The N-terminal domain of a cyanophycin synthase-like protein: a strand, a helix and a small binder

What chemical problem does this site pose? The target is a cyanophycin synthase-like N-terminal domain from Eggerthellaceae. Its binding site has two parts. One is a strand, L2 to V9, whose backbone can pair with a strand from a partner. The other is a helix, roughly Y109 to N127, which offers leucines (L113, L116, L119) interspersed with charged residues (D112, R117, R120). A binder has to cover the greasy patches without stranding the charges beside them.

Target sequence: MLVLERIAVRADRISVLVRLAPGAPRRTDAALAARVVAAFPDLPRHACVNDRGSTFSAVMNDTPLPHLLEHLVISLMLRDDATPAHAVHVGTTEWLNEAEGLARVEVTYTDDLVALRALRDATAFLNDEGRE

How does the starting binder, a 77-residue miniprotein, approach this? Its own strand, T28 to D32, runs along the target's strand, with L29 and I31 making backbone hydrogen bonds to the target's V9 and I7. Its first helix faces the target's helix: D10 forms a salt bridge with R120, L13 lies against L116, R117 and R120, A17 sits on L113, and R20 reaches D112, Y109 and the end of the target's strand. The loop residue F6 covers L4, I7, L119 and R120.

Starting sequence: MKRLNFELSDEELRMLAGLRAVLQDKGTLIIDLEEDIVAFEPADPNKPVLVATFEEAQRAYAEYEASGGKAPLRLPR

Here is the predicted structure of the unmutated complex.
Amino acid sequence: MLVLERIAVRADRISVLVRLAPGAPRRTDAALAARVVAAFPDLPRHACVNDRGSTFSAVMNDTPLPHLLEHLVISLMLRDDATPAHAVHVGTTEWLNEAEGLARVEVTYTDDLVALRALRDATAFLNDEGRE
Amino acid sequence: MKRLNFELSDEELRMLAGLRAVLQDKGTLIIDLEEDIVAFEPADPNKPVLVATFEEAQRAYAEYEASGGKAPLRLPR
């Protein structure tokens, strides 16, 4: 389970402190990635700076769970009707305290309400997948 | 064990975005989900940070909207 502790809506980006609950997986696996891609087919093609390649597909089967959250937020913002067709979002994810499961996720946005809604819905999606 | 802590309604999200727009377009809205607090940090460093509970912010925004934007948006702190 992902728990959002703090959200900062800045002028050009939204920043989120995310805590992984005890017992929650720290990282994705192939089974989770497959279920997520079924719901979000654009994910493998997202541009992503990583040590294995240039897209999310290179790491999506074994990457920190907050990193998956980042890309889900981006996917949801891009599908929102209020988002301009040419919008580009930049995201970053880093552990603040990996032992305690605390990460920071940041994404740029075009509309702050869209970003907030995307964050809510992405978090709910990941927490629902953990229930079943 | 599963807990969802960011279960704000569409109306609540609209209120949060609206507060940010009314208070200062380029400032930072901080939403502290552990303490149920919102804070607004103006882009101008000479202006004070405003702090309210979610309930106080909702009430203040509703009063602002009811006035048609004629009354100032008042946060308690």
């Amino acid at each position: 389970m992902l728990v959002l502790e703090r959200i900062a809506v800045r002028a050009d980006r939204i920043s989120v402190l995310v805590r992984l609950a005890p017992g929650a997986p720290r990282r994705t696996d192939a089974a989770l990635a497959a279920r997520v891609v079924a719901a979000f087919p654009d994910l493998p093609r997202h541009a992503c700076v990583n040590d294995r390649g240039s897209t999310f597909s290179a790491v999506m089967n074994d990457t920190p769970l907050p990193h998956l959250l980042e890309h889900l937020v981006i996917s949801l913002m891009l599908r929102d009707d209020a988002t301009p067709a040419h919008a580009v979002h930049v995201g970053t994810t880093e552990w603040l305290n990996e032992a305690e499961g605390l990460a920071r996720v940041e994404v740029t946005y075009t509309d702050d309400l869209v970003a907030l809604r995307a964050l809510r819905d992405a978090t709910a999606f990941l927490n629902d997948e953990g229930r079943e | 064990m599963k807990r969802l802590n960011f279960e704000l309604s569409d109306e609540e999200l609209r209120m949060l975005a609206g507060l940010r727009a009314v208070l200062q377009d380029k400032g930072t809205l901080i939403i502290d989900l552990e303490e149920d607090i919102v804070a607004f940090e103006p882009a101008d460093p000479n202006k004070p940070v405003l702090v309210a509970t979610f309930e106080e912010a909702q009430r203040a925004y509703a009063e602002y909207e009811a006035s048609g934007g004629k009354a100032p948006l008042r946060l308690p702190r």

How far can the answers below be trusted? Models generated the complexes and also judged them, so every structure and every ranking here is a computed prediction, not a measurement.

What happens when the binder's loop residue E34 becomes leucine, E34→L? The variant ranks level with the starting design, which remains the current lead. E34 lies against the target's E5, another negative charge. Leucine keeps the contact and removes the like charge. That could be expected to help, but leucine also leaves a charged neighbor with a greasy partner, which may offset the gain.

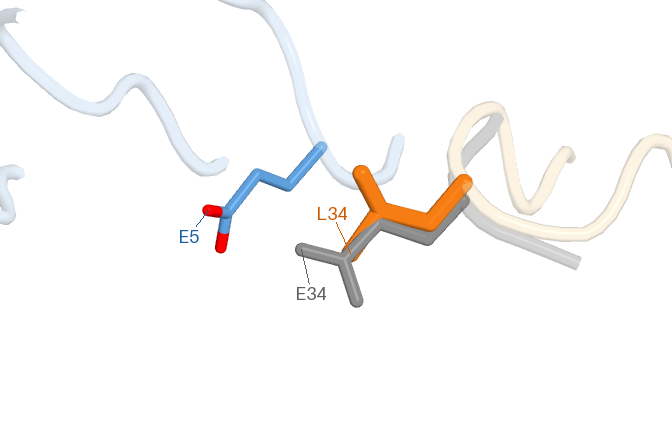
Close-up of the binder's E34→L, with the old side chain in gray, the new one in orange and the target's E5 in blue. These views use one predicted model apiece and draw its polar contacts as dashes; the discussion ignores those that don't recur across predictions.

What if the first helix and the loop after the strand change together, R20→M with L33→Q? This pair also ranks level, and the current lead stays put. R20 gives up its salt bridge with the target's D112 and its hydrogen bonds to Y109 and the backbone of V9 and R10, while M20 still rests on V9. Q33 loses the greasy contact with L4 and I7 but gains a hydrogen bond to the backbone of L4. The losses and gains may balance, though the pair cannot show which substitution does what.

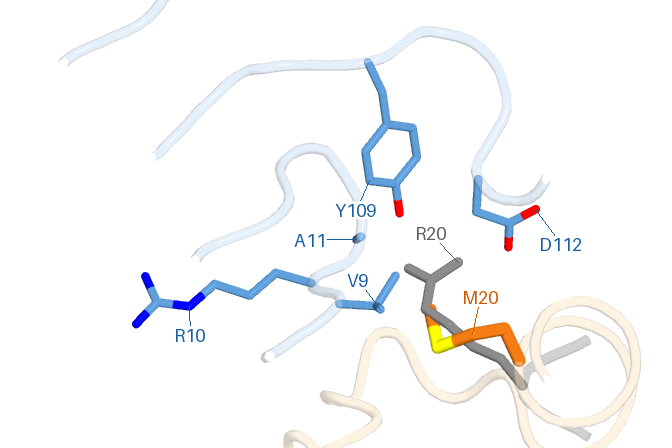
Close-up of the binder's R20→M beside the target's V9, R10, A11, Y109 and D112.

Can three positions change at once, N5→V, A17→K and I31→F? The triple ranks lower, so it is set aside. K17 gains salt bridges with the target's D111 and D112, and F31 keeps its backbone pairing with I7 while also reaching L116. V5 makes only slight contact with R120, and R20 loses its hydrogen bond to the backbone of V9. New contacts evidently don't guarantee a better prediction, and the fault can't be assigned to one substitution.

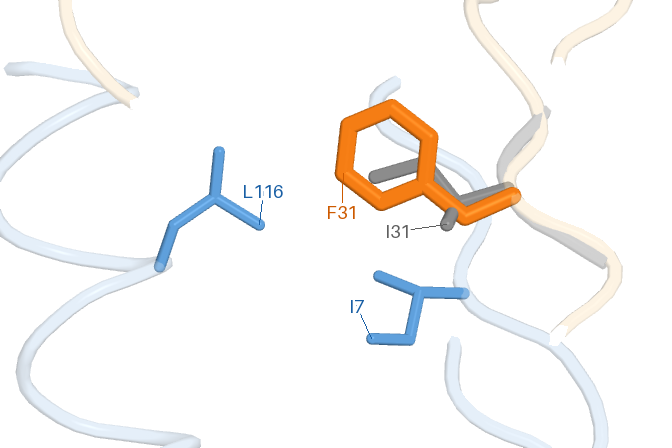
Close-up of the binder's I31→F with the target's I7 and L116.

What does a large aromatic do in the middle of the first helix, A17→Y? Alone, it ranks lower, and the starting design is still the current lead. The small A17 lies on the target's L113. Y17 touches L113 and D112 as well, so contact is not what it lacks. A likely reason is size: a bulky ring may crowd a place where the two helices suit a small side chain.

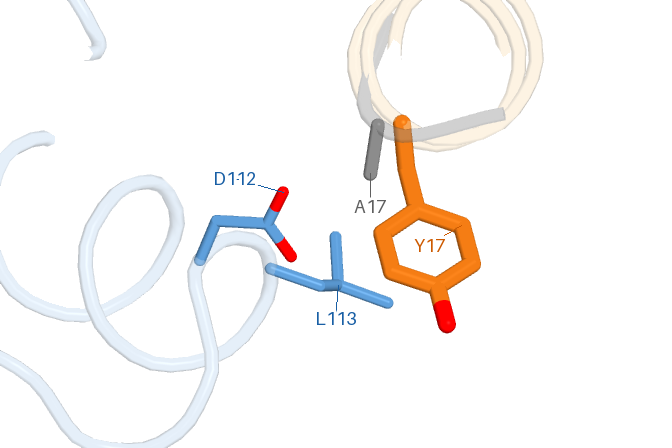
Close-up of the binder's A17→Y with the target's D112 and L113.

Does a larger ring help in the loop, F6→W, together with R14→H on the helix? The pair ranks level and is not carried forward. W6 keeps the target's L4, I7 and R120, and exchanges L119 for T123. H14, like R14, only grazes L113. One greasy aromatic replaces another here, which probably explains why so little changes.

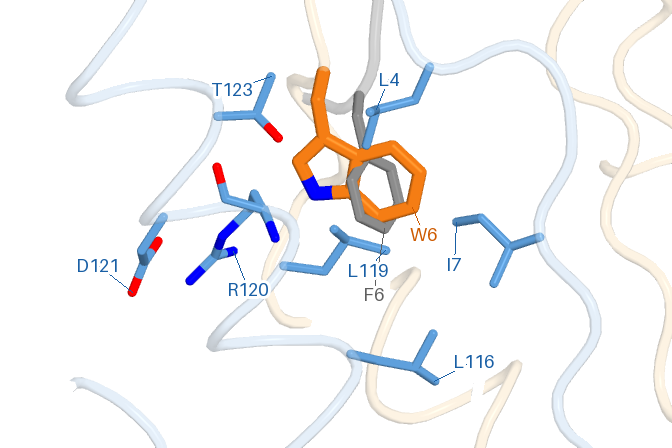
Close-up of the binder's F6→W with the target's L4, I7, L116, L119, R120, D121 and T123.

Does the charge on the loop before the strand matter, K26→Q? Apparently not: this round ranks level, and the current lead is unchanged. Both K26 and Q26 lie at the margin, with only light contact to the target's A11. A small uncharged neighbor gives a positive charge little to work with.

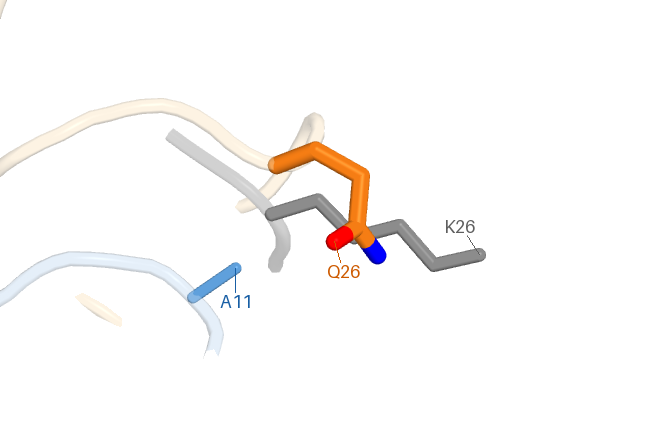
Close-up of the binder's K26→Q with the target's A11.

Could a ring replace the leucine facing the target's helix, L13→F? By itself it ranks lower, and L13 stays. The leucine touches L116, R117 and R120, whereas F13 keeps only L116. The backbone hydrogen bond from the binder's L8 to R120 also disappears. Phenylalanine is just as greasy, so its larger, flat shape is the likelier problem.

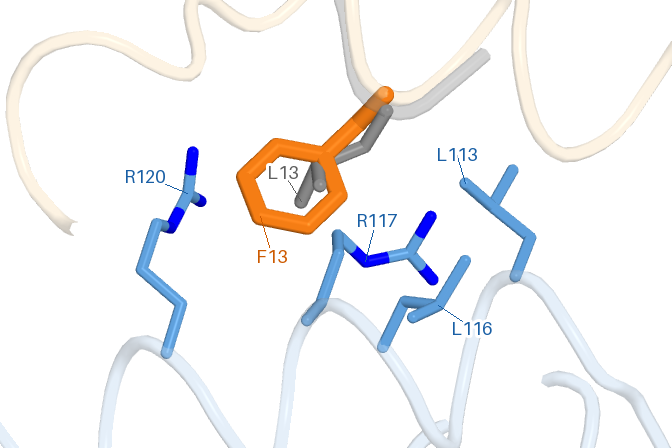
Close-up of the binder's L13→F with the target's L113, L116, R117 and R120.

What if three contact residues become R20→H, I30→H and I31→S? Surprisingly, the triple ranks level, though it does not displace the current lead. H20 keeps hydrogen bonds to D112 and the backbone of V9, and S31 keeps the backbone pairing with I7 while losing its greasy contact there. H30 leaves R6, and F6 loses I7, L119 and R120. The contacts don't explain why so many losses cost so little.

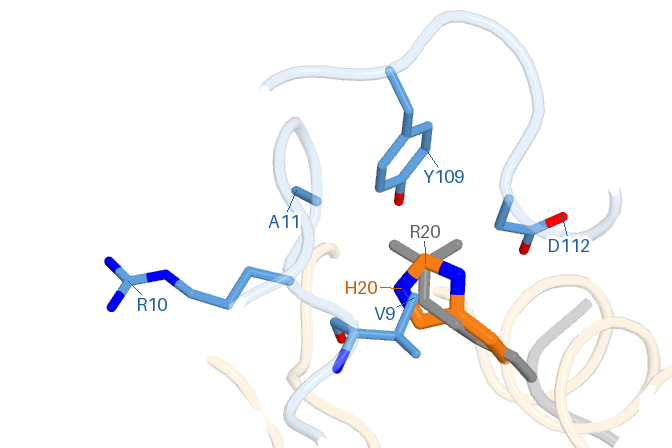
Close-up of the binder's R20→H with the target's V9, R10, A11, Y109 and D112.

What follows from K2→P, D10→A and D32→Y together? This round ranks lower, and none of the three is kept. A10 can no longer form the salt bridge that D10 makes with the target's R120. Y32 gains contact with R6, residue 2 touches nothing steadily before or after, and L33 loses its backbone pairing with E5. The lost charge pair is a plausible contributor, but nothing here isolates it.

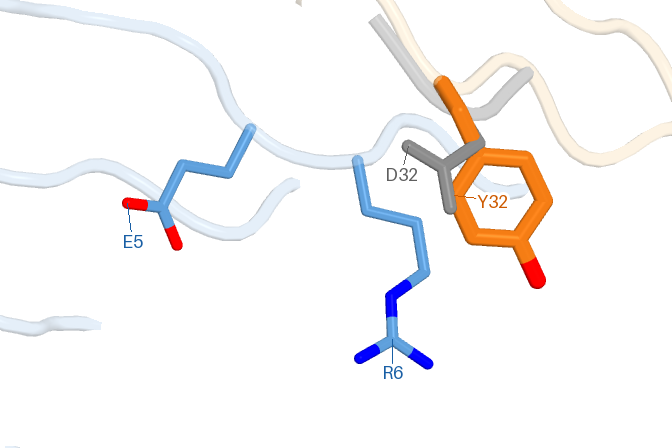
Close-up of the binder's D32→Y with the target's E5 and R6.

Can R20 be cut back to a stub, R20→A, alongside L4→S and E34→K? The triple ranks level, and the starting design still leads. A20 loses every polar contact of R20 but stays on the target's V9, as M20 and H20 do. K34 puts a positive charge near E5 without forming a salt bridge, and S4 loses a faint touch on M1. R20's polar contacts may be partly paid for by stripping water from charged groups, which would make their loss cheap.

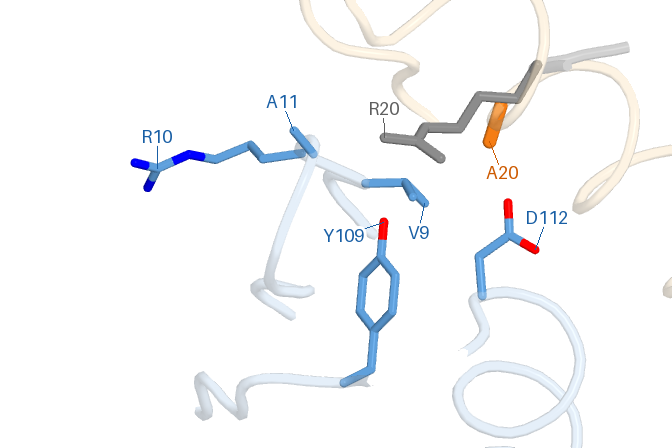
Close-up of the binder's R20→A with the target's V9, R10, A11, Y109 and D112.

What does reversing one charge do just past the strand, E35→K? Alone, this substitution ranks higher and becomes the current lead. Yet neither E35 nor K35 touches the target steadily. Around it, N5 gains a hydrogen bond to the backbone of L2 and F6 reaches L116, while L33 loses L4 and its backbone pairing with E5. Less negative charge in an acidic stretch near E5 may help, but the direct contacts don't settle it.

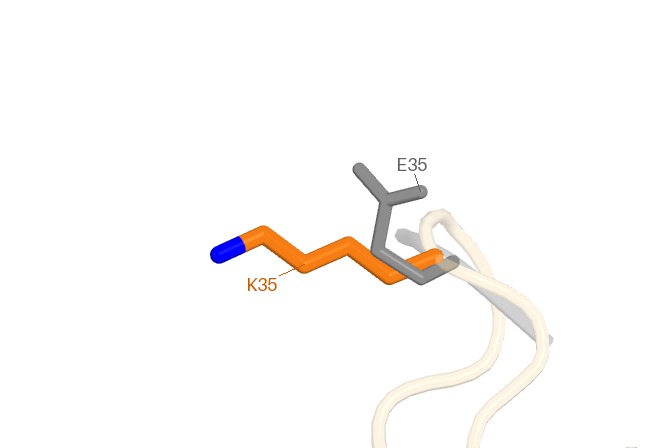
Close-up of the binder's E35→K, where no target residue is close enough to be drawn.

With K35 in place, what do N5→F and Y61→W bring? Together they rank higher, and both join the current lead. N5 was making hydrogen bonds to the backbone of the target's L2 and L4. F5 instead covers L4, I7, L116, L119 and R120, and F6 shifts to M1, T123 and A124 while keeping R120. Two rings now cover more greasy surface than one did, a likely source of the gain. W61, on the second helix, has no steady contact, so its share is unknown.

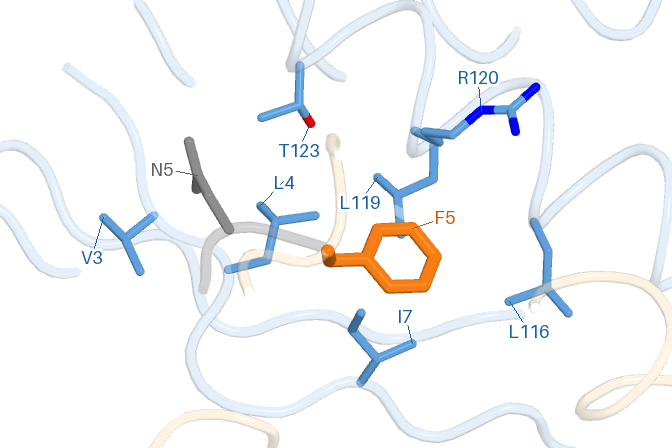
Close-up of the binder's N5→F with the target's V3, L4, I7, L116, L119, R120 and T123.

Does the second of those rings have to be aromatic, or will F6→I do, here with I30→M? The pair ranks level, leaving F5 and F6 in the current lead. I6 keeps R120, T123 and A124 but gives up M1 and N127. M30 stays on R6, much as I30 does. Both substitutions exchange one greasy side chain for another, which fits the small effect.

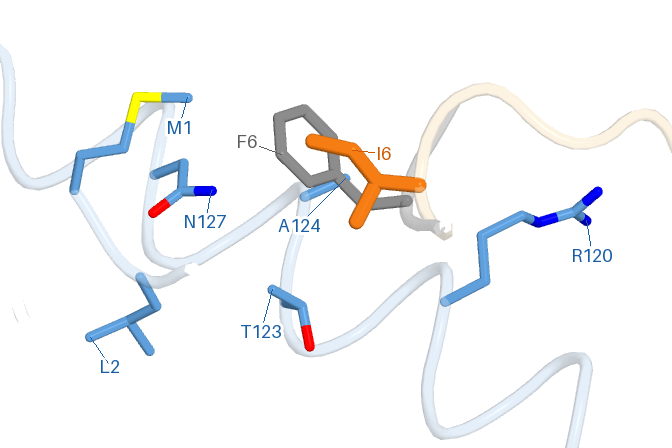
Close-up of the binder's F6→I with the target's M1, L2, R120, T123, A124 and N127.

And if position 6 grows instead, F6→W, with L33→M? Again the variant ranks level, and the current lead holds. W6 touches the same three residues as I6 did: R120, T123 and A124. M33 regains a backbone hydrogen bond with E5, while T28 loses A8. A wider ring brings no added contact here, so a level result is unsurprising.

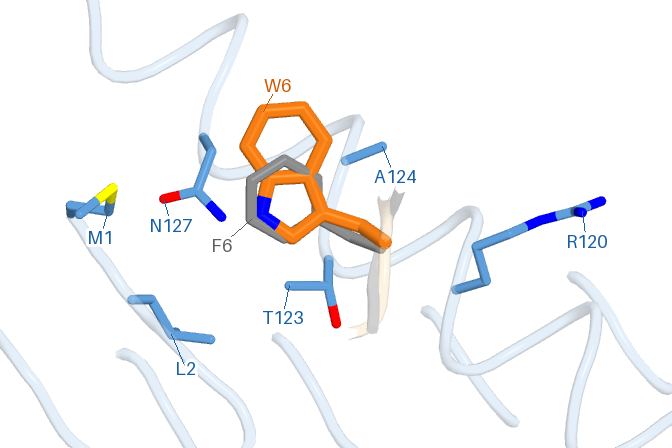
Close-up of the binder's F6→W with the target's M1, L2, R120, T123, A124 and N127.

Does a charge far from the site matter, R59→A on the second helix? Alone, it ranks level and is not adopted. Neither residue has a steady contact with the target, so removing the long charged side chain leaves the interface as it was.

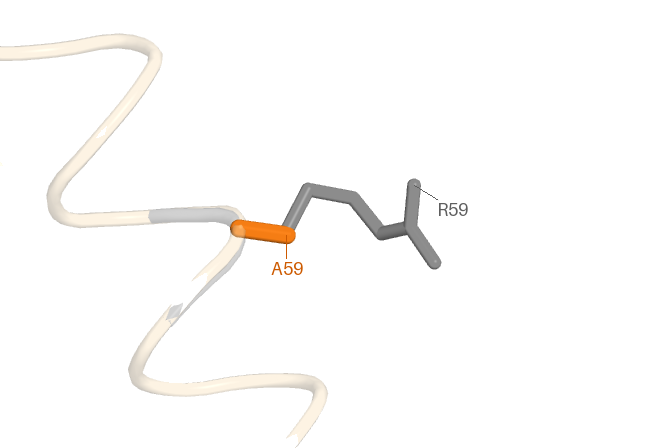
Close-up of the binder's R59→A, where no target residue is close enough to be drawn.

Does a ring at position 13 fare differently now, with L13→F, T28→Q and I31→L together? This triple ranks far lower, and the current lead stands. F13 keeps L116, R117 and R120 and adds L113; L31 keeps both of I7's contacts; Q28 loses A8. The clearest loss is at F6, which drops M1, T123 and A124. A bulky ring at 13 may disturb its surroundings even when it makes contact, but the three substitutions can't be separated.

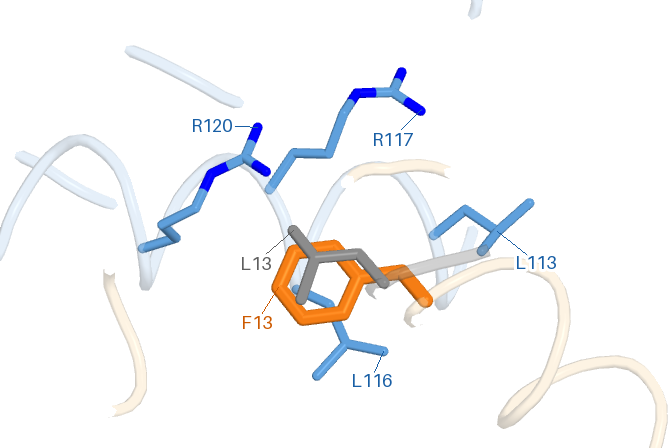
Close-up of the binder's L13→F with the target's L113, L116, R117 and R120.

What about residues that hardly meet the target, L19→I, V22→A and D25→N? The triple ranks higher, and all three enter the current lead. Positions 19 and 22, on the first helix, have no steady target contact before or after, and residue 25 only brushes A11 in either form. The contacts therefore don't explain the gain, and no single substitution can claim it.

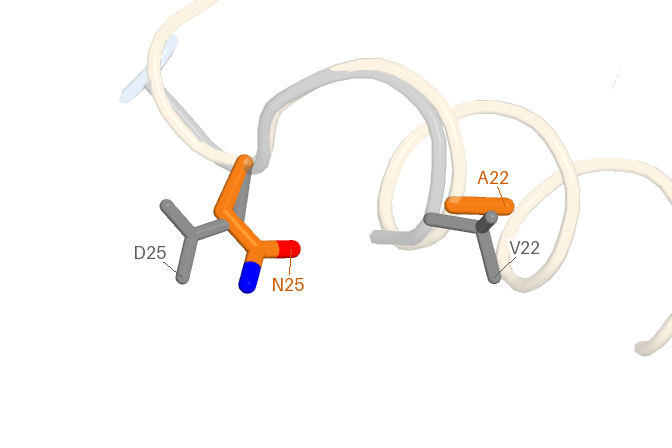
Close-up of the binder's D25→N and V22→A, where no target residue is close enough to be drawn.

Can the loop and helix be reshaped together, F6→I, L13→Y and D32→Y? The result ranks far lower, and the current lead is untouched. I6 keeps only R120. Y13 holds L113 and L116 but loses R117 and R120, and F5 loses L116. Since I6 ranked level in other company, the larger side chain at 13 is a reasonable suspect, though Y32 is not cleared.

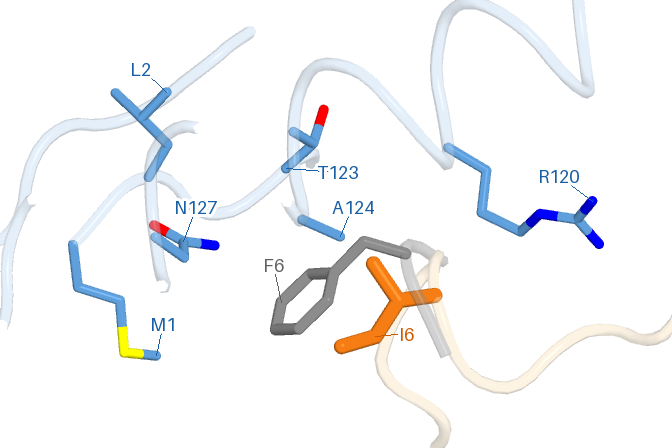
Close-up of the binder's F6→I with the target's M1, L2, R120, T123, A124 and N127.

What if the loop takes other greasy residues, L4→M and F6→L, while D32→N drops a charge? This round ranks level, so the current lead does not change. L6 keeps R120 and T123 but loses M1, A124 and N127. N32 exchanges its contact with R6 for a hydrogen bond to the backbone of E5, and R20 trades its backbone hydrogen bonds for one to Y109. Gains and losses seem to offset each other.

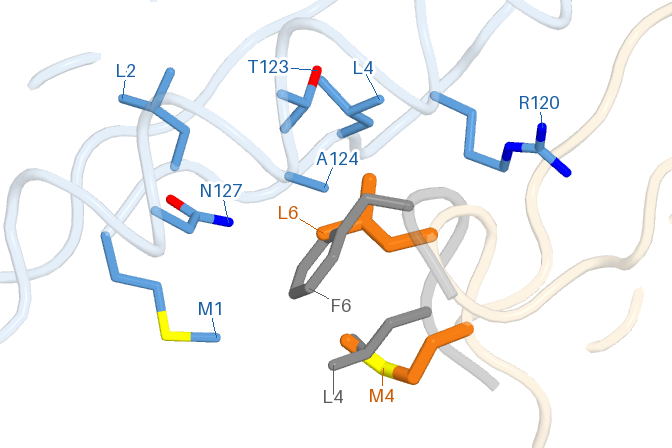
Close-up of the binder's F6→L and L4→M with the target's M1, L2, L4, R120, T123, A124 and N127.

Which design ranks highest in the end? It is the one carrying N5→F, L19→I, V22→A, D25→N, E35→K and Y61→W, and it ranks far higher than the starting design.

Best sequence: MKRLFFELSDEELRMLAGIRAALQNKGTLIIDLEKDIVAFEPADPNKPVLVATFEEAQRAWAEYEASGGKAPLRLPR

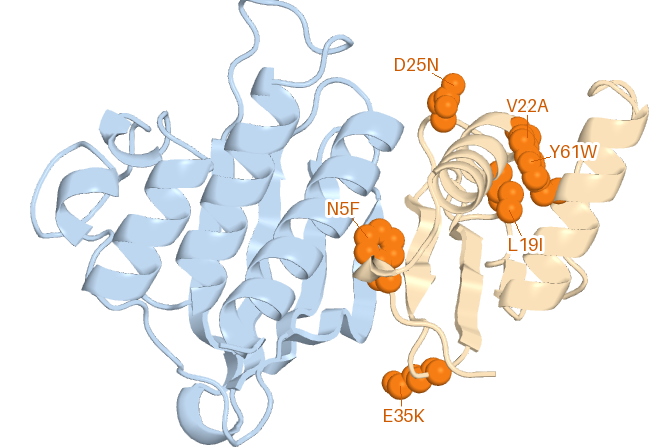
The whole complex, with the target in pale blue, the binder in pale orange and the side chains that differ from the start as orange spheres.

What does this target want from a binder? The predictions favor a greasy loop that covers the space between the target's strand and helix. Phenylalanine at position 5 fits this best, spanning L4, I7, L116, L119 and R120, though its gain came together with Y61→W. Position 6 accepts phenylalanine, tryptophan, isoleucine or leucine at little predicted cost; the one poor result with isoleucine also had substitutions at 13 and 32.

What belongs on the helix? Leucine at 13 is favored: phenylalanine alone ranks lower, and both combinations with a ring there rank far lower. Position 17 favors a small residue, since tyrosine alone ranks lower and lysine appears in a losing triple. D10 is worth keeping for its salt bridge with R120, although its loss was never tested alone. R20 looks replaceable, because methionine, histidine and alanine all rank level in combinations, each still touching V9.

What of the strand? Its backbone pairing with the target's V9 and I7 persists throughout, so keeping that pairing is sensible, even though no round tests breaking it. The side chains at 30 and 31 give mixed or level results only in combinations, so no firm rule follows.

And what should be avoided? Chiefly, bulk at 13 and 17, and the assumption that more contacts mean a better design. Charge near the acidic end of the strand deserves attention: lysine at 35 is favored on its own, whereas removing the charge at 34 changes little. Positions away from the interface deserve a look too, since the gain from 19, 22 and 25 came without any new contact to explain it.